The target was a DUF4258 domain-containing protein from an unclassified Nitrospira. Its site was a patch of helices, loops and strand residues where acidic side chains lay among exposed leucines.

Target sequence: MVRCDQESDEGKNPPALSVTDISALARAVLEGSCSLIPTDHFKKRSRERDFSVQDALEVFHTGTVSSAPIWNDKTKSWNYDIAGIDLNGDELTVRVAPSKQGLVLVTAF

Starting sequence of the 90-residue minibinder: QKINLKKRVKRPFRFIERYVETKGKGIYNLDENIPLFIEDLVYILKKEGYKNSDDAKKVLKEIFYKEFYDELSPEARKIAEEFIKEIKLQ

Folding the sequences together gives this model.
Amino acid sequence: MVRCDQESDEGKNPPALSVTDISALARAVLEGSCSLIPTDHFKKRSRERDFSVQDALEVFHTGTVSSAPIWNDKTKSWNYDIAGIDLNGDELTVRVAPSKQGLVLVTAF
Amino acid sequence: QKINLKKRVKRPFRFIERYVETKGKGIYNLDENIPLFIEDLVYILKKEGYKNSDDAKKVLKEIFYKEFYDELSPEARKIAEEFIKEIKLQ
């Protein structure tokens, strides 16, 4: 009975990025140094809820990382929430994921 | 919650302020974004029953000077005034 039963281990999640790393990526997007990539889900949500990529940019400008890293089992990656104020002055939280090209806009709420 | 003219005008005015603050660097690009804001605002003006561009501009100017002018920098004010002049319903 040496294997416990315990298992251990297969597959661990990769390490999450820090708040500072995500904030730097958001700033890089604002400066034009890396890309902002909306997903199909973000585009659908934006049409349903009347917000835009420009509102997400304003949230990057006004907001802060508002959550611990969030594991997304579907994509096997960490997501991060940035909460701020959009161009209309309304609260908006934008969920992003880092990529090689910059930040992916996953959704907003 | 309800979209109204004051809210929809706030979006371009605040974007214009960001353009001024960033000196147009980075992703803040008026050439690509102003036409999108105009299209959105024209849609709402028509939905509210405006047919005459001059009447629409008068109402937009009243809202701008009453609600937003003091919040904007001098350069953003000038750009916002030109933005209002570009609104055409036909």
């Amino acid at each position: 009975m040496v294997r416990c039963d315990q298992e251990s281990d297969e597959g661990k999640n990769p390490p999450a990025l820090s708040v500072t790393d995500i904030s730097a990526l958001a700033r890089a997007v604002l400066e034009g140094s890396c890309s902002l990539i909306p997903t199909d889900h973000f585009k659908k949500r934006s049409r349903e809820r009347d917000f835009s990529v420009q509102d997400a940019l304003e949230v990057f400008h006004t907001g802060t990382v508002s959550s611990a890293p969030i594991w997304n089992d579907k994509t096997k990656s960490w997501n991060y929430d940035i909460a701020g104020i959009d161009l209309n002055g309304d609260e908006l939280t934008v969920r992003v994921a880092p990529s090689k090209q910059g930040l992916v806009l996953v959704t907003a709420f | 919650q309800k979209i109204n003219l004051k809210k929809r005008v706030k979006r371009p005015f605040r974007f214009i302020e960001r353009y001024v603050e960033t000196k147009g660097k980075g992703i803040y690009n008026l050439d690509e974004n102003i036409p999108l804001f105009i299209e959105d605002l024209v849609y709402i003006l028509k939905k509210e029953g405006y047919k005459n561009s001059d009447d629409a501009k008068k109402v937009l100017k009243e809202i701008f000077y009453k609600e937003f002018y003091d919040e904007l920098s001098p350069e953003a004010r000038k750009i916002a005034e030109e933005f209002i002049k570009e609104i055409k319903l036909q």

All structures and changes in binding came from a computational model's assessment of the interface, and none was measured in the laboratory. In the starting model, the binder's first helix presented basic side chains to target D50, D55, E58 and D90, a loop lay against target L30 and L57, and the second helix met target Q54. Each design was made from, and compared with, the best sequence up to that point, called the parent sequence.

The first design carried R8N and R18Y in the binder's first helix. R8 had formed a salt bridge with target D50, while R18 had paired with target E58 and both hydrogen-bonded to and rested against target H61. The design ranked far worse, and no reliable binding arrangement emerged. Removing positive charges opposite an acidic surface was a plausible cause, although the two mutations could not be judged separately.

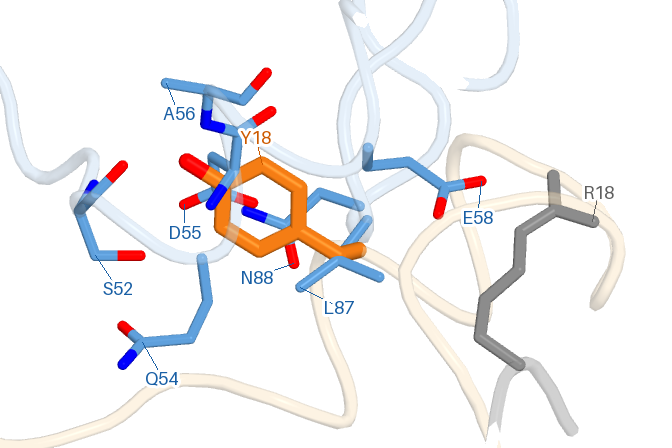
R18Y is overlaid on the parent pose near target Q54, D55 and E58, with the old side chain gray, the new one orange and target residues blue. The close-ups each come from a single predicted structure, whose polar contacts are dashed; the discussion ignores those that don't recur across predictions.

F15L changed a first-helix phenylalanine that had lain against target Q54. The mutation was expected to reduce affinity, and the binder could not be placed with confidence. Leucine is also hydrophobic, so the size or flat face of the ring probably mattered.

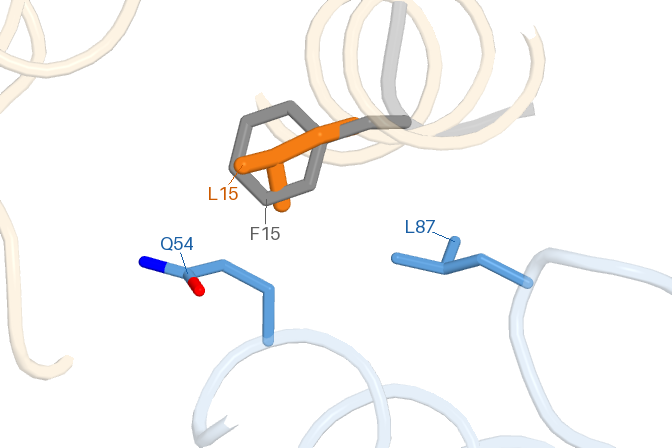
F15L is shown with target Q54 and L87.

In the binder's loop, I27A shortened a residue that had touched target L30 and L57 and shared a backbone hydrogen bond with L30. The modelled interface improved greatly, and this design became the parent sequence. Alanine kept those contacts, while neighbouring binder Y28 gained packing against target L57 and hydrogen bonds to the L57 backbone and to target E58. The smaller side chain may have let the loop settle and bring the tyrosine into reach.

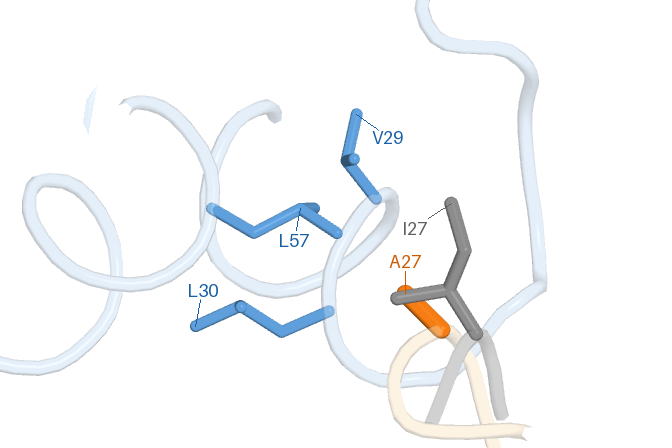
I27A is shown with target V29, L30 and L57.

The next design combined K7L and N33L. K7, in the first helix, had contacted target N88 and formed a salt bridge with target D90; N33, in the second, had hydrogen-bonded to target Q54. The pair was predicted to be harmful. L7 made no lasting contact, L33 leaned on target L57, and the binder shifted, its K10 losing hold of target N88. Exchanging a directional hydrogen bond for a hydrophobic contact may have encouraged this less favorable placement.

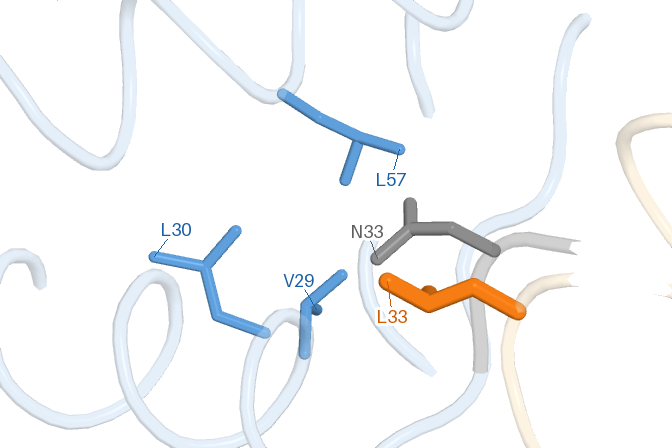
N33L is shown near target V29, L30 and L57, with the old binder overlaid on the new pose.

F15L was then paired with R18N. In the parent sequence, F15 touched target Q54 and L87, and R18 engaged target E58 and H61. Affinity was expected to fall sharply, and the model gave no dependable complex. Asparagine lacks arginine's reach and charge, which may have compounded the loss of the ring.

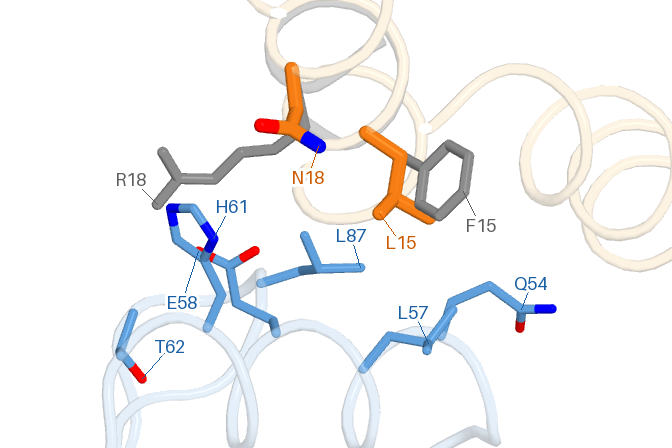
R18N and F15L are overlaid on the parent pose near target Q54, E58, H61 and L87.

Another design joined R18S to F37Y, replacing the partner of target E58 and H61 and adding a hydroxyl to a second-helix ring that had rested on target Q54. It ranked far below the parent sequence. With no trustworthy pose to inspect, serine's inability to form the salt bridge was a reasonable explanation, but the tyrosine could also have contributed.

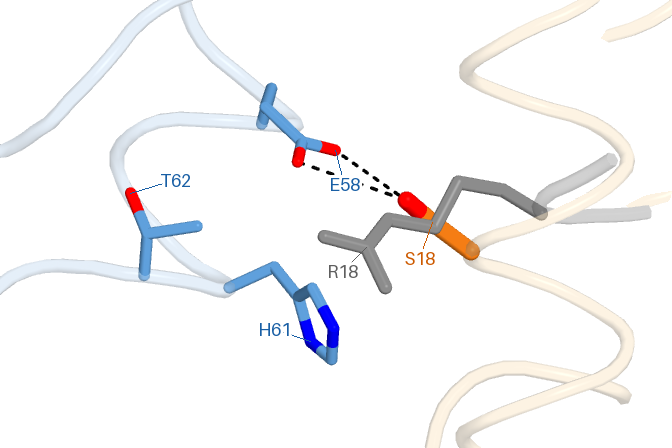
R18S is shown with target E58, H61 and T62.

K7L and F15G together altered the lysine beside target N88 and D90 and the ring against target Q54 and L87. The combination was predicted to be very harmful, and the binder's position became uncertain. Glycine offers no side chain for packing and tends to destabilize helices, either of which could have mattered here.

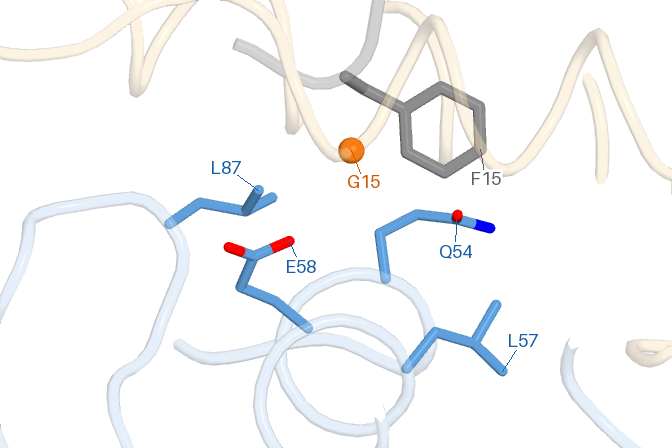
F15G is shown with target Q54, L57, E58 and L87.

R8H and A27M changed the arginine paired with target D50 and the loop alanine against target L30 and L57. The modelled interface deteriorated. H8 made a hydrogen bond to D50 in place of the salt bridge, and binder K7 switched from target D90 to D50. M27 kept the backbone bond and reached target V29, L36 and L57, but binder Y28 lost its packing on L57 and its bond to the target E58 side chain. Bulk at position 27 may again have hindered Y28, though the weaker charge at position 8 was another candidate.

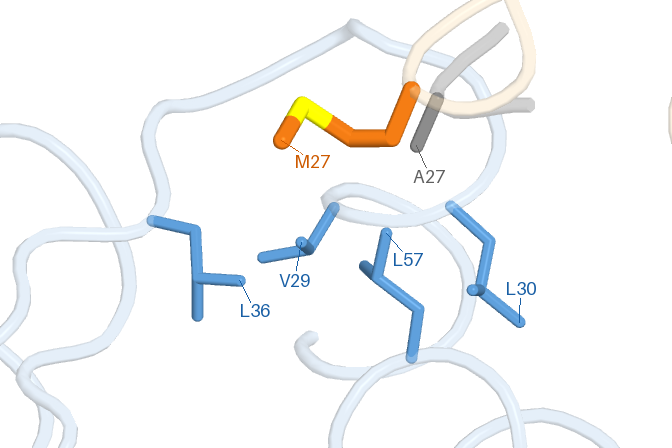
A27M is shown with target V29, L30, L36 and L57.

R11H was tested with G26R. From the first helix, R11 had formed salt bridges with target D50 and D55, hydrogen-bonded to the D50 backbone and lain against target L87. G26, in the loop, had only grazed target L30, E31 and G32. The design ranked much worse and yielded no credible pose. Histidine probably could not span the arginine's network, although a large residue in place of glycine might also have disturbed the loop.

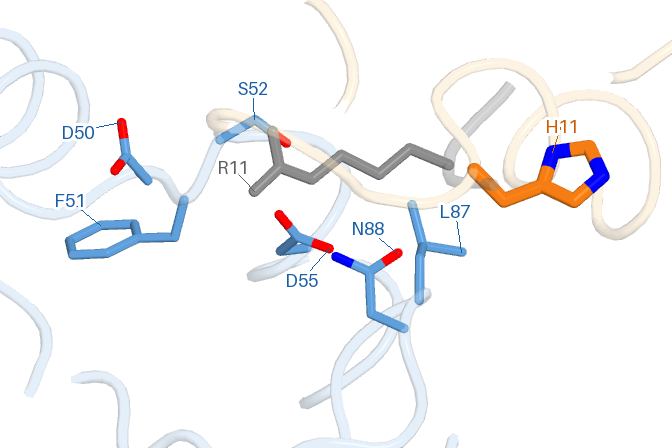
R11H is shown with target D50, D55, L87 and N88.

A27N and L36Q replaced the alanine next to target L30 and L57 and a leucine of the binder's second helix that had just brushed target Q54. They were expected to reduce affinity. N27 still touched L57 but lost both its packing and its backbone bond with L30, and Q36 found no stable partner. Binder R11 also lost its bonds to target D50. A larger, polar residue at position 27 seemed poorly suited to the leucine patch, though its effect was not isolated.

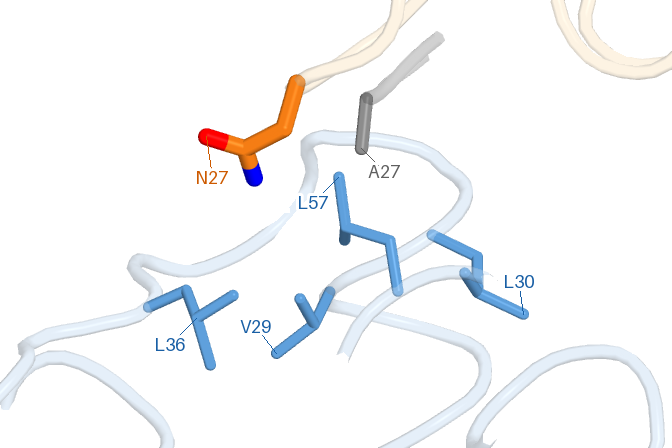
A27N is shown with target V29, L30, L36 and L57.

R18K exchanged one basic residue for another at the position contacting target E58 and H61. The mutation was predicted to be harmful. Lysine preserved the salt bridge but lost H61, and binder Y28 came away from target L57. Charge alone therefore appeared insufficient. Arginine's flat guanidinium group can pack and donate hydrogen bonds in several directions, consistent with the poor ranking of every design that replaced R18.

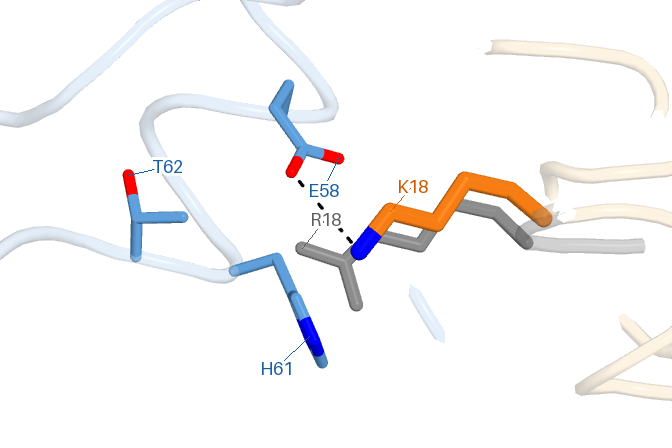
R18K is shown with target E58, H61 and T62.

K7L was next made alone, removing the lysine that met target N88 and D90. It was predicted to be harmless but offered no gain, so the parent sequence was kept. L7 scarcely reached N88, and binder Y28 gained contact with target H61. The D90 salt bridge thus seemed dispensable, which pointed to N33L and F15G as the likelier liabilities in the earlier designs containing K7L.

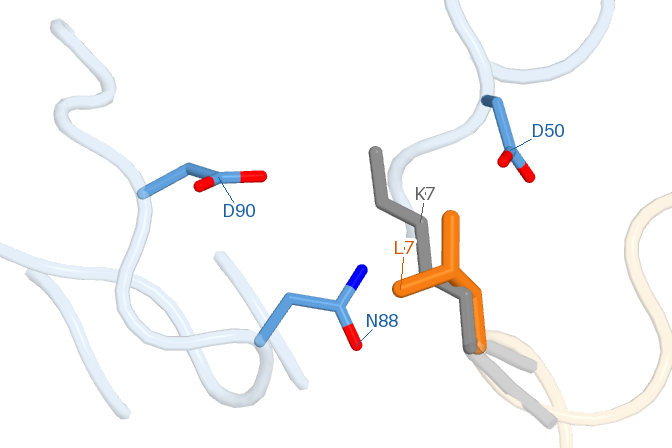
K7L is shown with target D50, N88 and D90.

F37Q put a polar side chain in place of the second-helix ring lying on target Q54. The modelled interface deteriorated severely. Q37 still touched Q54, and binder E39 gained a salt bridge with target R47, but binder Y28 lost target L57 and binder K10 lost its bond to the target N88 backbone. The local contact did not explain so large a change; a hydrophobic residue here may have helped support the binder's shape.

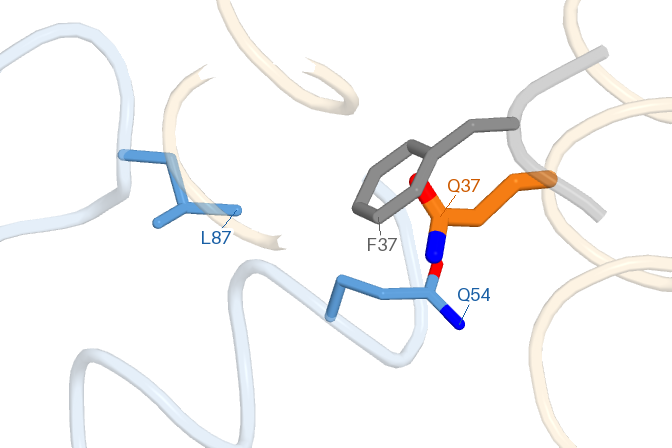
F37Q is shown with target Q54 and L87.

L36E and F37L changed adjacent second-helix residues, the first at the fringe of target Q54 and the second packed against it. This design was expected to enhance affinity and became the parent sequence, with I27A retained. E36 hydrogen-bonded to Q54, L37 maintained the packing, and binder N33 now packed there too. Binder D40 also gained a salt bridge with target R47. Adding a polar partner for Q54 while keeping position 37 hydrophobic was a plausible benefit, but neither mutation could be credited alone.

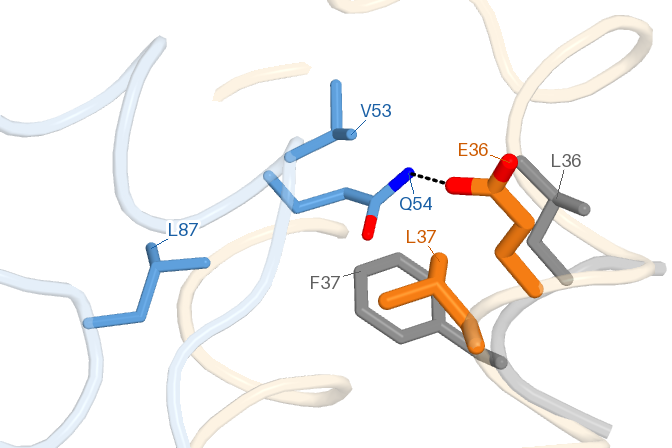
L36E and F37L are shown with target V53, Q54 and L87.

R8K substituted lysine for the arginine that formed a salt bridge with target D50. The design ranked worse. K8 made only marginal contact with D50, suggesting that arginine's length and forked tip were needed to hold the carboxylate. The earlier designs with asparagine or histidine here fitted that reading.

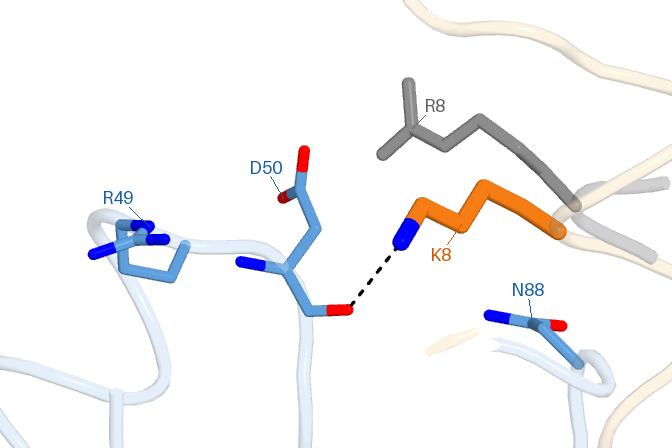
R8K is shown with target R49, D50 and N88.

K10Q and N33I altered a first-helix lysine resting on target N88 and the asparagine that both touched and hydrogen-bonded to target Q54. A large loss of affinity was predicted. Both new residues kept the packing, but I33 could not make the hydrogen bond, and binder Y28 lost its contacts with target L57 and the E58 backbone. As with N33L, a hydrophobic residue at position 33 was the suspected cause, although K10Q was never tested separately.

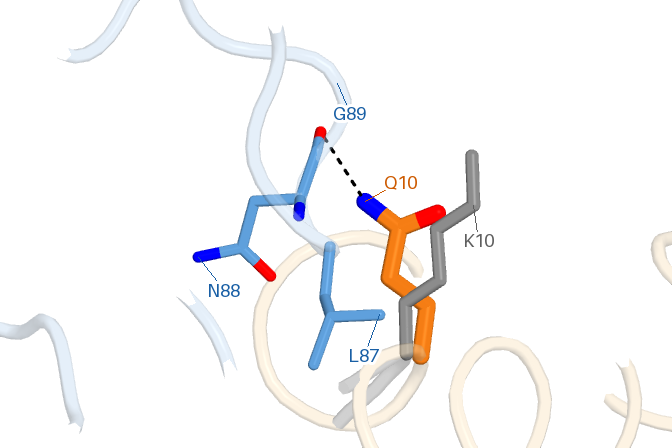
K10Q is shown with target L87, N88 and G89.

Y28F was combined with E39N. The loop tyrosine had packed against target L30, L57 and H61 and hydrogen-bonded to target L57 and E58, while E39 in the second helix had paired with target R47. The ranking was essentially unchanged, and the parent sequence stayed. F28 retained the packing without the hydrogen bonds; the salt bridges to R47 disappeared, as did the bond from binder R18 to H61. The ring therefore appeared to matter more than its hydroxyl.

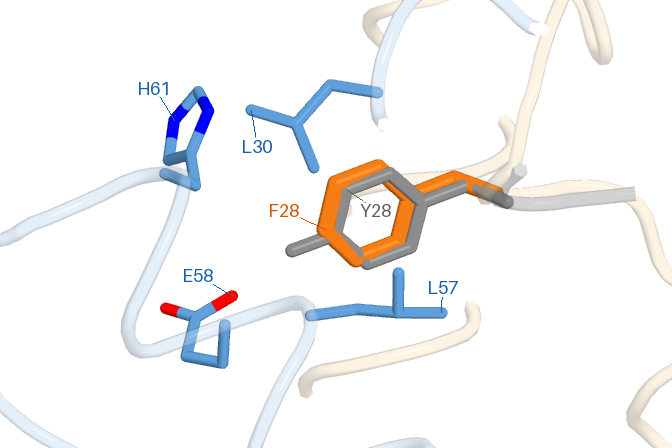
Y28F is shown with target L30, L57, E58 and H61.

R14H and I34Q replaced a first-helix arginine lying against target L87 and a second-helix isoleucine with no persistent target contact. The modelled interface improved, and both mutations were kept. H14 still packed against L87 and added hydrogen bonds to its backbone and to target E58, while binder R11 gained a backbone hydrogen bond with target N88. Q34 remained out of contact. The compact histidine may have helped by linking two parts of the site, though an indirect contribution from I34Q could not be excluded.

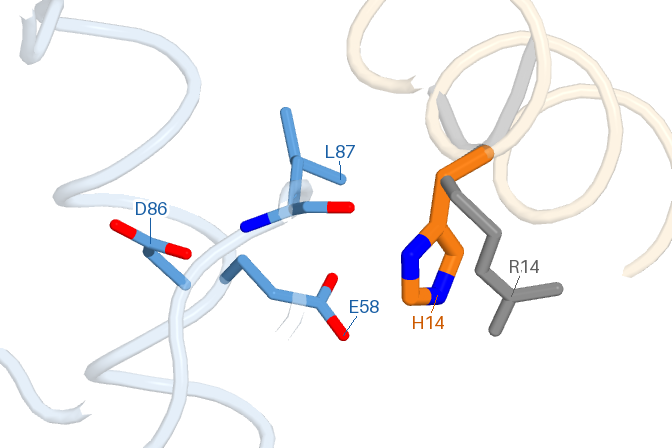
R14H is shown with target E58, D86 and L87.

This design was the best overall. Carrying R14H, I27A, I34Q, L36E and F37L, it ranked far better than the starting sequence, and its interface was predicted with confidence.

Final sequence: QKINLKKRVKRPFHFIERYVETKGKGAYNLDENQPELIEDLVYILKKEGYKNSDDAKKVLKEIFYKEFYDELSPEARKIAEEFIKEIKLQ

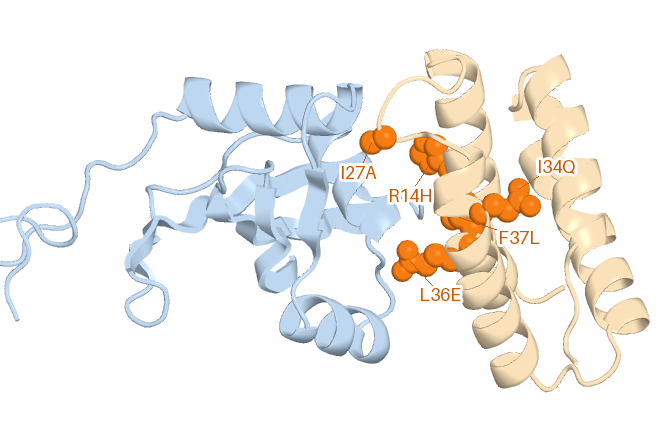
The final complex is shown with the target pale blue, the binder pale orange and the side chains that differ from the start as orange spheres.

Against this target, the predictions favored a first helix with arginines at binder positions 8, 11 and 18, facing target D50, D55, E58 and H61, and a phenylalanine at 15 against target Q54 and L87. In the loop they favored a small alanine at 27, its backbone bonded to target L30, followed by an aromatic ring at 28. Around target Q54 they favored a hydrogen-bonding residue at binder position 33 and a hydrophobic one at 37. Histidine at 14 and glutamate at 36 added hydrogen bonds, each as part of a favorable pair of mutations, whereas the salt bridges to target D90 and R47 appeared optional. The changes to avoid, on these predictions, were shortening the three arginines (even to lysine at 8 or 18), removing the ring at 15, enlarging residue 27, making 33 hydrophobic and placing glutamine at 37.